# Mutating an antibody against the copper sensor CsoR

The starting design is an antibody Fv set against the helices of CsoR, a copper-sensing transcriptional repressor from Bacillota. Every structure and binding effect described here is computed, and none has been measured.

Target sequence: MEKGLCDEARARIINRFRRIEGQARGIQRMLAEHQDCREIIGQISALKAAVENAGKAFLIDYVEKCLEEELARGGDYRKTLREALSLLLTSRLS

Starting design: VH: EVKLLESGPGLVAPSESLSITCTISGFLLTDHDVSWIRQPPGKGLEWLGVITSQGYTNFNSLFKSRLSITRDNSKSQVFLEMDSLQTDDTAMYYCAKFDEDDNRLYWGQGTSVTVSS VL: EIVMTQSPKFMSTSIGDRVNITCKATQNVHELVTWYQQKPGQSPQALIFLADKQNTGVPARFTGSGSGTDFTLTINNVKSEDLADYFCLQTYEYPLTFGSGTKLEIK

Folding the sequences together gives this model.
């Protein structure tokens, strides 16, 4: 059974955001239960990290796709790699 | 290759404390959540708690008052502490890494803990 | 917390049969369910992850289906080595929660 080039990567990113949704619901529950503020802030920090990691995973998948396409066309993959690294280094996801 | 190995005391007297060490390799504790899970003999699996990649903890409410989970990132170790053990705390104890891409746990082999006089 | 209600609790079957084990979640967990096999004296081993993805090395006769709240593990052509306990796990949110288990016995 064959999948499109992006289907598996897209599914992984979607599933990361589904877990992020669950984390957010967990924070709502902690607030409703009047749990300790430091514990709630801890879970908010974990949620922020999960979003940043999902963004990094998306960028990595995007860069891989771009490099594969450039190699298939016989294009200048070095320029594409340089551009991808620049994006990763300047992103505020890390 | 992801590996987790639990090391515990084996036998603990009632009312004493349990301390188990999970030594990991193949991943960074700052990148992945690590959960503790136990299985009493002949019973189902019980999730005890987690230490997140950011170092924050979340505990099963039934055990929260007796549990502590900490870590040492430089030694690649996660620690489970449980107080006031009773005979019904006899179980296999596992640590497990959560993988965000597969959305599943990768388990250690477990360590047996018996609470007996 | 999300409760995973697993059924049946016990199943006795014959070699060659088809077995269905179900888990029902109290809330939408999308596809974030893993099925485990635990043989006597062993730790749990993942069979199916993300509701329907087969783990490496798992025989094709094990399949998973479902999404949202209703999930099924199917064992086709049951073999004697399938004597085990089977569990579902949701990984949508903490606390992580397991189904109560199904003991599969072979006649």
């Amino acid at each position: 059974m064959e999948k499109g080039l992006c289907d598996e990567a897209r599914a992984r990113i979607i599933n990361r955001f589904r877990r992020i949704e669950g984390q957010a619901r967990g924070i709502q529950r902690m607030l409703a239960e009047h749990q300790d503020c430091r514990e709630i802030i801890g879970q908010i920090s974990a949620l922020k990290a999960a979003v940043e990691n999902a963004g990094k995973a998306f960028l990595i998948d995007y860069v891989e796709k771009c490099l594969e396409e450039e190699l298939a066309r016989g294009g200048d993959y070095r320029k594409t790699l340089r551009e991808a690294l620049s994006l990763l280094l300047t992103s505020r996801l890390s | 290759e992801v590996k987790l190995l639990e090391s515990g005391p084996g036998l603990v007297a009632p009312s004493e404390s349990l301390s188990i060490t999970c030594t990991i390799s193949g991943f960074l504790l700052t990148d992945h959540d690590v959960s503790w899970i136990r299985q009493p003999p002949g019973k189902g699996l019980e999730w005890l708690g987690v230490i997140t990649s950011q170092g924050y903890t979340n505990f099963n409410s039934l055990f929260k008052s007796r549990l502590s989970i900490t870590r040492d990132n430089s030694k690649s170790q996660v620690f489970l502490e449980m107080d006031s053990l009773q005979t019904d705390d006899t179980a296999m104890y596992y640590c497990a890494k959560f993988d965000e891409d597969d959305n599943r746990l990768y388990w250690g082999q477990g360590t047996s803990v018996t609470v007996s006089s | 917390e999300i409760v995973m209600t697993q059924s049946p609790k016990f199943m006795s079957t014959s070699i060659g049969d088809r077995v269905n084990i179900t888990c029902k979640a109290t809330q939408n967990v999308h596809e974030l369910v893993t099925w485990y096999q635990q043989k006597p004296g062993q730790s749990p081993q993942a069979l199916i992850f993300l509701a329907d993805k087969q783990n490496t090395g798992v025989p094709a006769r094990f399949t998973g289906s479902g999404s949202g709240t209703d999930f099924t593990l199917t064992i086709n052509n049951v073999k004697s080595e399938d004597l085990a306990d089977y569990f579902c796990l949701q990984t949508y949110e903490y606390p992580l929660t397991f189904g109560s288990g199904t003991k599969l016995e072979i006649k």

Antibody residues are marked HC (heavy chain) or LC (light chain) and numbered sequentially along each chain. Unmarked residues belong to CsoR.

The site is rich in arginine, which the antibody meets with carboxylates. HC D33 pairs with R19, HC D101 with R16, LC E31 with R18, and LC E93 with R25 and R29. Off to one side, CDR-H2 covers G42, S45 and A49, while framework residue HC K64 reaches E39. Each mutant is built from and compared with the reference, the best design so far.

## LC E93L

LC E93L is predicted to leave binding about the same. Leucine keeps the CDR-L3 contact with G22 but gives up the salt bridges to R25 and R29. Those bridges may be worth little, as is common for charge pairs that compete with water.

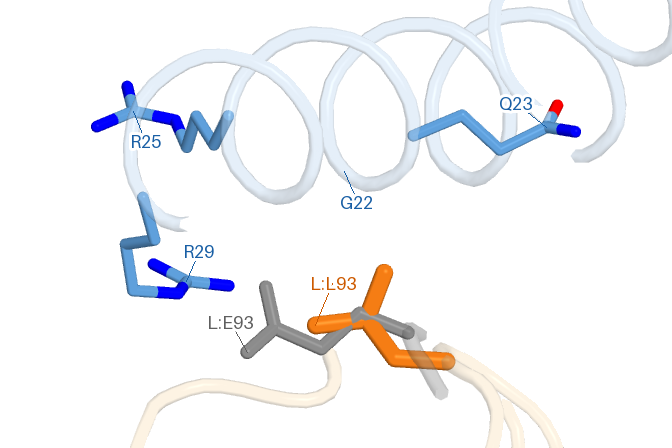
LC E93L near target G22, R25 and R29, with the old side chain gray, the new one orange and the target blue. In every panel, a dashed line is a polar contact in that particular model; the discussion ignores those that don't recur across predictions.

## HC Q54I/N103Y

This pair is predicted to impair binding severely. HC Q54 lies against A49, and HC N103 in CDR-H3 only grazes N15 and R19. The mutant cannot be placed reliably, so no contacts show which change is responsible.

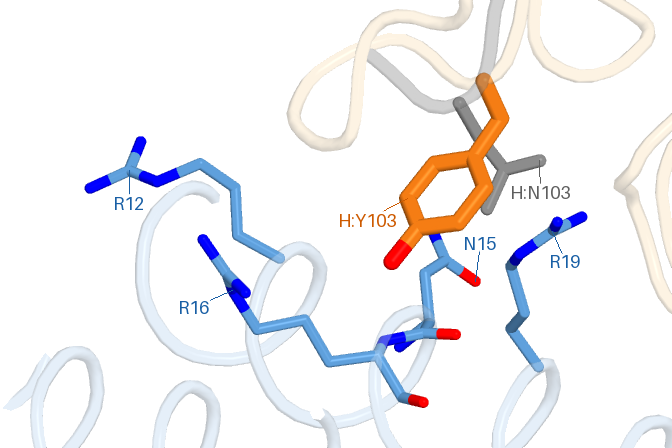
HC N103Y beside target R12, N15, R16 and R19.

## HC Y56I/LC Y92E

A steep loss of binding is predicted for HC Y56I/LC Y92E. The HC tyrosine covers G42 and S45, while the LC tyrosine spans R18, E21 and G22 and hydrogen-bonds to E21. A glutamate there might repel E21, but the mutant's pose is too uncertain to tell.

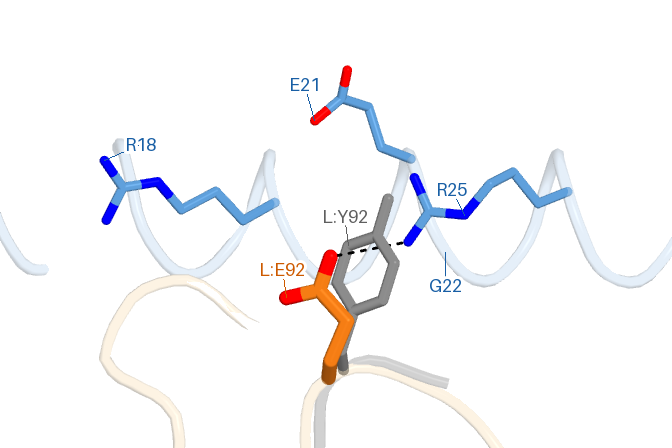
LC Y92E with target R18, E21, G22 and R25.

## HC D101T

Predicted binding hardly moves with HC D101T. Threonine still touches R12 but loses the salt bridge to R16, and HC N58 gains a hydrogen bond to Q43. This bridge also looks dispensable, and the starting design remains the reference.

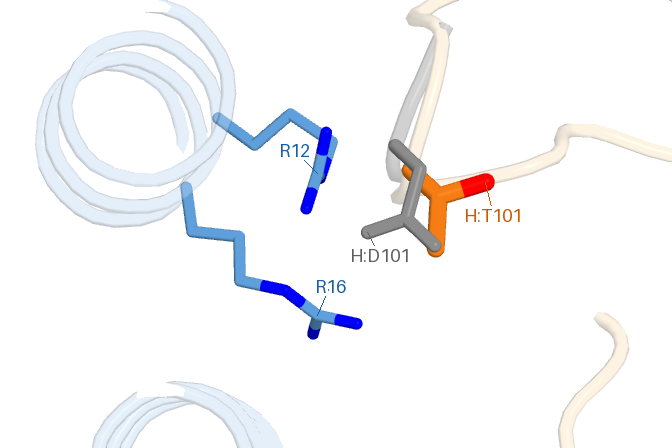
HC D101T next to target R12 and R16.

## LC L32Q

LC L32Q is predicted to impair binding. The CDR-L1 leucine rests against N15 and R18, and the glutamine version has no dependable pose. Arginine has a hydrocarbon stem beneath its charged tip, which a nonpolar side chain probably suits better than an amide.

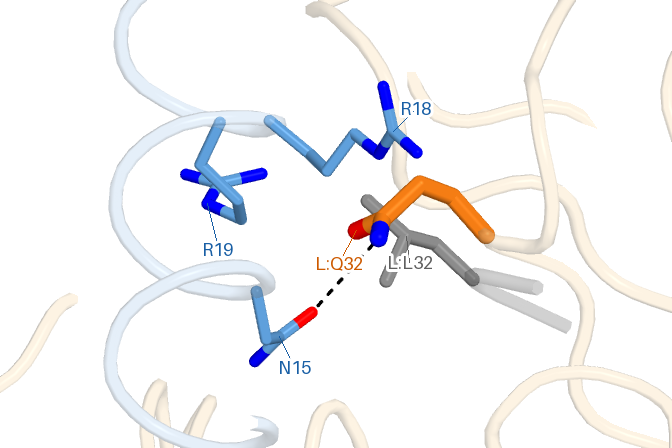
LC L32Q among target N15, R18 and R19.

## LC H30Y

LC H30Y is predicted to improve binding. Like histidine, tyrosine lies against R18 and hydrogen-bonds to E21, but it also nestles against E21. The larger ring seems to add coverage while keeping the polar link. This mutant becomes the reference.

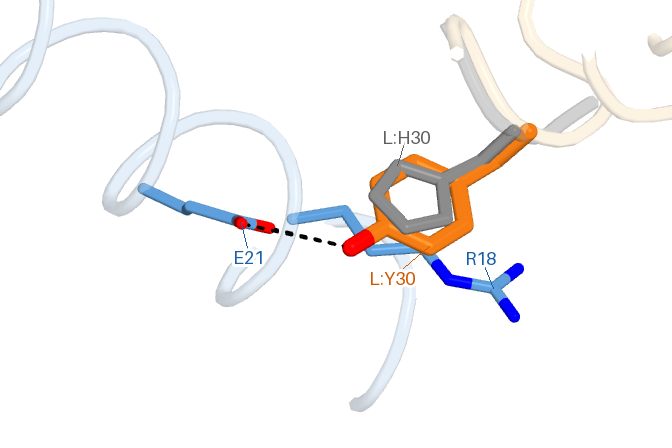
LC H30Y beside target R18 and E21.

## HC F98I/LC Y92K

Together, HC F98I and LC Y92K are predicted to impair binding. Isoleucine keeps the contact with R19. Lysine forms a salt bridge with E21, but leaves R18 and brings its positive charge close to R25. HC E100 also loses a bridge to R16. Repulsion may contribute, though the mutations cannot be separated.

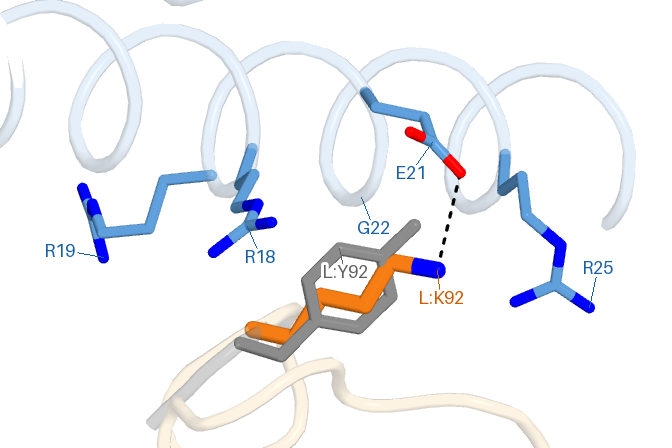
LC Y92K with target R18, E21, G22 and R25.

## LC E93Q/Y94D

Binding is predicted to improve with LC E93Q/Y94D. LC Q93 trades the R25 and R29 bridges for a hydrogen bond to the G22 backbone and a close fit over G22 and G26, glycines that leave the helix surface open. Where LC Y94 only brushed R19 and R29, aspartate forms a salt bridge with R19 and hydrogen bonds with Q23, and its backbone bonds to R29. The loop's negative charge appears better placed, and both mutations join the reference.

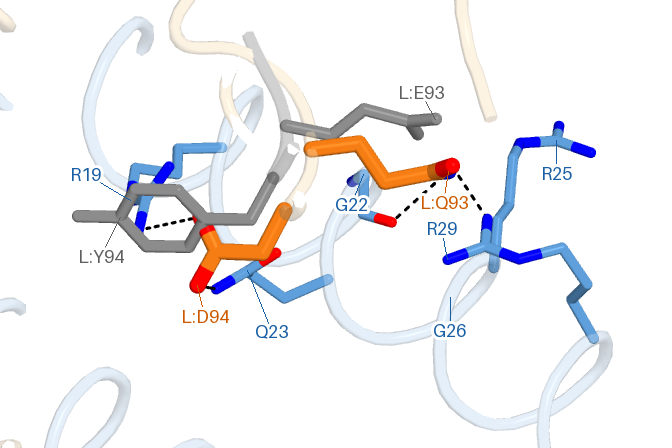
LC E93Q/Y94D along target R19, G22, Q23, R25, G26 and R29.

## HC N103T/LC Q93E

This combination is predicted to impair binding. HC T103 makes no lasting contact. LC E93 recovers the bridges to R25 and R29, but loses G26 and the hydrogen bond to the G22 backbone. Unlike glutamine, a charged glutamate cannot donate to a backbone carbonyl, which may explain part of the loss.

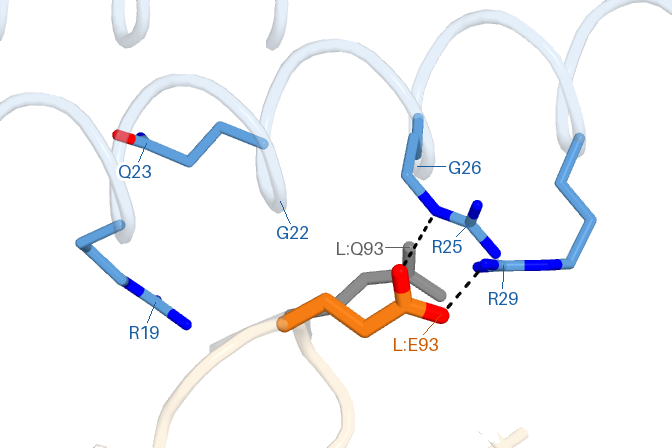
LC Q93E near target G22, R25, G26 and R29.

## LC Y92N/D94E

LC Y92N/D94E is predicted to impair binding sharply. Asparagine only skims the surface that tyrosine covered. Glutamate keeps the charge of LC D94 but loses its links to R19 and Q23, suggesting that length matters too, although the neighboring change may contribute.

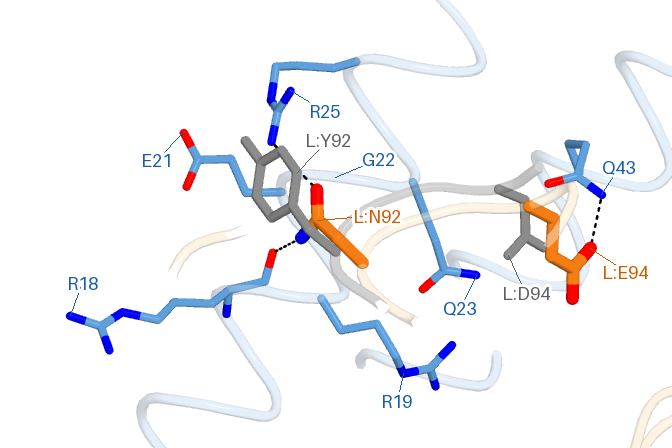
LC Y92N/D94E with target R18, R19, E21, G22 and Q23.

## LC Y92Q

LC Y92Q is predicted to have little effect on binding. Glutamine replaces the ring's broad contact, and its hydrogen bonds to E21 and R25, with a hydrogen bond to the R18 backbone. The contacts don't explain why this costs so little, but the ring appears optional. The reference keeps tyrosine.

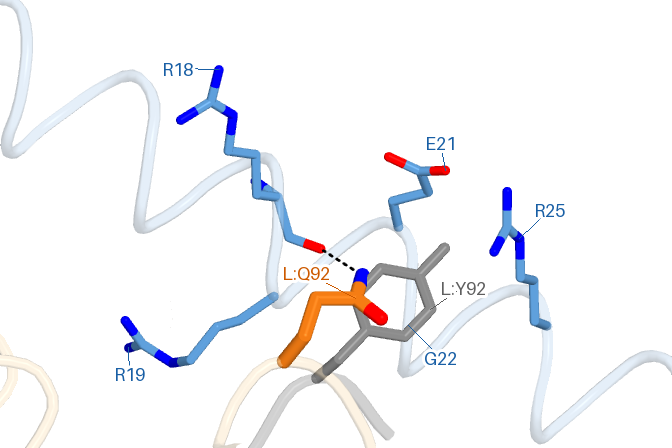
LC Y92Q beside target R18, E21, G22 and R25.

## HC E100D/LC Q93E

Weaker binding is predicted for HC E100D/LC Q93E. The shorter HC D100 still pairs with R16. LC E93 bridges to R29 but again loses the G22 backbone bond, and neighboring LC D94 lets go of Q23. Both mutants that restore this glutamate fall behind, which points to it without isolating it.

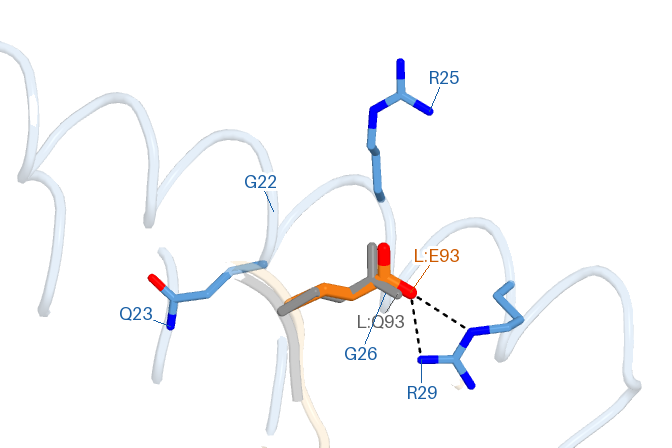
LC Q93E with target G22, Q23, R25, G26 and R29.

## HC D101E/LC Y30Q

These mutations are predicted to impair binding. HC E101 forms salt bridges with R12 as well as R16. LC Q30 hydrogen-bonds to R18 and E21 but lacks the ring's snug fit against E21. The added polar links may not make up for that lost coverage.

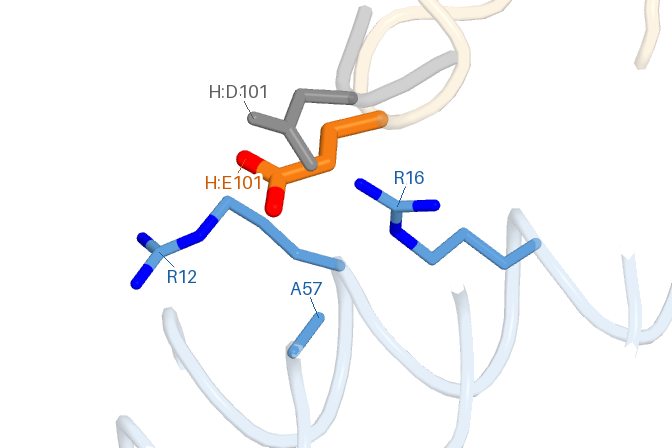
HC D101E near target R12 and R16.

## LC Y30N/P95G

Predicted binding falls heavily with LC Y30N/P95G. Asparagine still touches R18 but loses E21 altogether. LC P95 has only a marginal contact with R29, yet swapping rigid proline for flexible glycine could loosen CDR-L3, and LC Q93 does slip off G26. Either change could be costly.

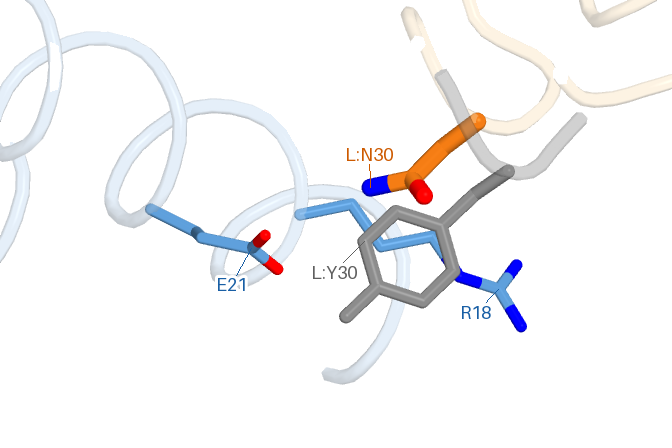
LC Y30N beside target R18 and E21.

## HC Y56N/LC Y92H

HC Y56N/LC Y92H is predicted to impair binding greatly. HC N56 hydrogen-bonds to the G42 backbone but leaves S45. LC H92 bonds to the R18 backbone instead of E21 and R25, much as the tolerated glutamine did. Here, however, LC Q93 also loses G26 and its G22 backbone bond, so the disturbance may spread along the loop.

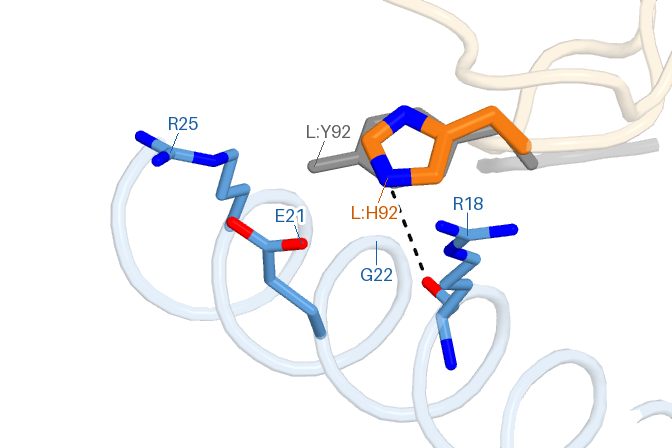
LC Y92H with target R18, E21, G22 and R25.

## HC Y56D/N103M

HC Y56D/N103M is predicted to improve binding. Aspartate keeps the contact with S45 but not G42, and LC D94 loses its backbone bond to R29. Methionine settles against N15, R16 and R19, where asparagine made only glancing contact. A flexible, nonpolar chain plausibly fits among arginine stems better than bulky tyrosine or short threonine, though none was tried alone. Both mutations are kept.

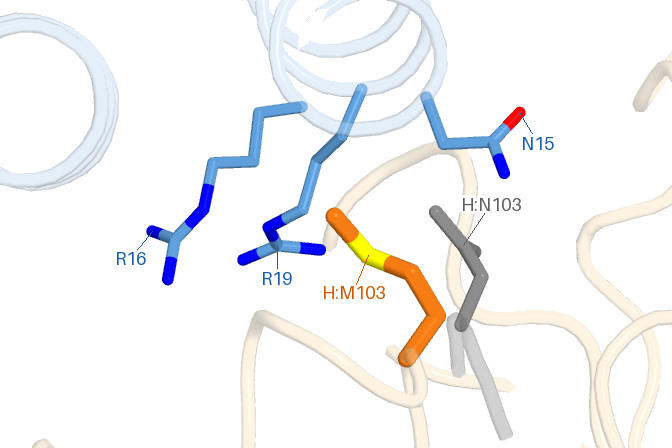
HC N103M among target N15, R16 and R19.

## The final design

The best design carries HC Y56D/N103M and LC H30Y/E93Q/Y94D. It is predicted to bind far better than the starting design, with a confidently modelled interface.

Final design: VH: EVKLLESGPGLVAPSESLSITCTISGFLLTDHDVSWIRQPPGKGLEWLGVITSQGDTNFNSLFKSRLSITRDNSKSQVFLEMDSLQTDDTAMYYCAKFDEDDMRLYWGQGTSVTVSS VL: EIVMTQSPKFMSTSIGDRVNITCKATQNVYELVTWYQQKPGQSPQALIFLADKQNTGVPARFTGSGSGTDFTLTINNVKSEDLADYFCLQTYQDPLTFGSGTKLEIK

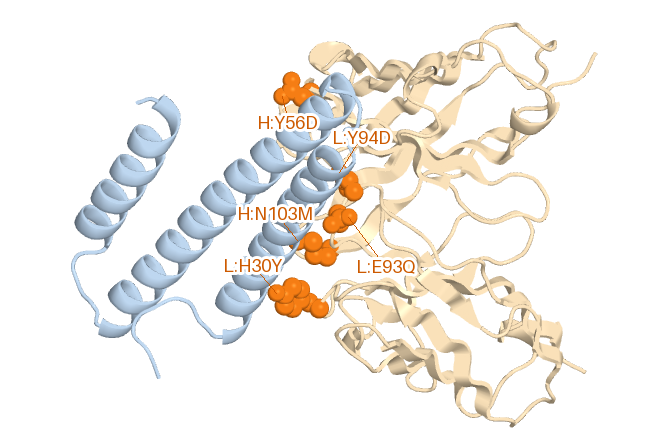
The final complex, with CsoR pale blue, the antibody pale orange and the mutated side chains as orange spheres.

## What CsoR wants from a binder

The predictions favor covering the helix from N15 to G26 closely. Nonpolar side chains at LC 32, HC 98 and HC 103 lie against its arginines, and tyrosine at LC 30 covers R18 and bonds to E21. These two light-chain positions have the clearest evidence, from single mutations. In CDR-L3, the favored pairing is a neutral glutamine at LC 93 over the glycines and a short aspartate at LC 94 between R19 and Q23.

LC 92 accepts tyrosine or glutamine, while the other substitutions there appear only in pairs predicted to bind worse. CDR-H2 holds the flank from G42 to E52 and does not need a ring at HC 56.

The predictions argue against an amide at LC 32 and, less directly, against shrinking LC Y30, lengthening LC D94 or replacing LC P95 with glycine. They also discourage adding a carboxylate for every arginine, since bridges to R12, R25 and R29 bring no evident gain.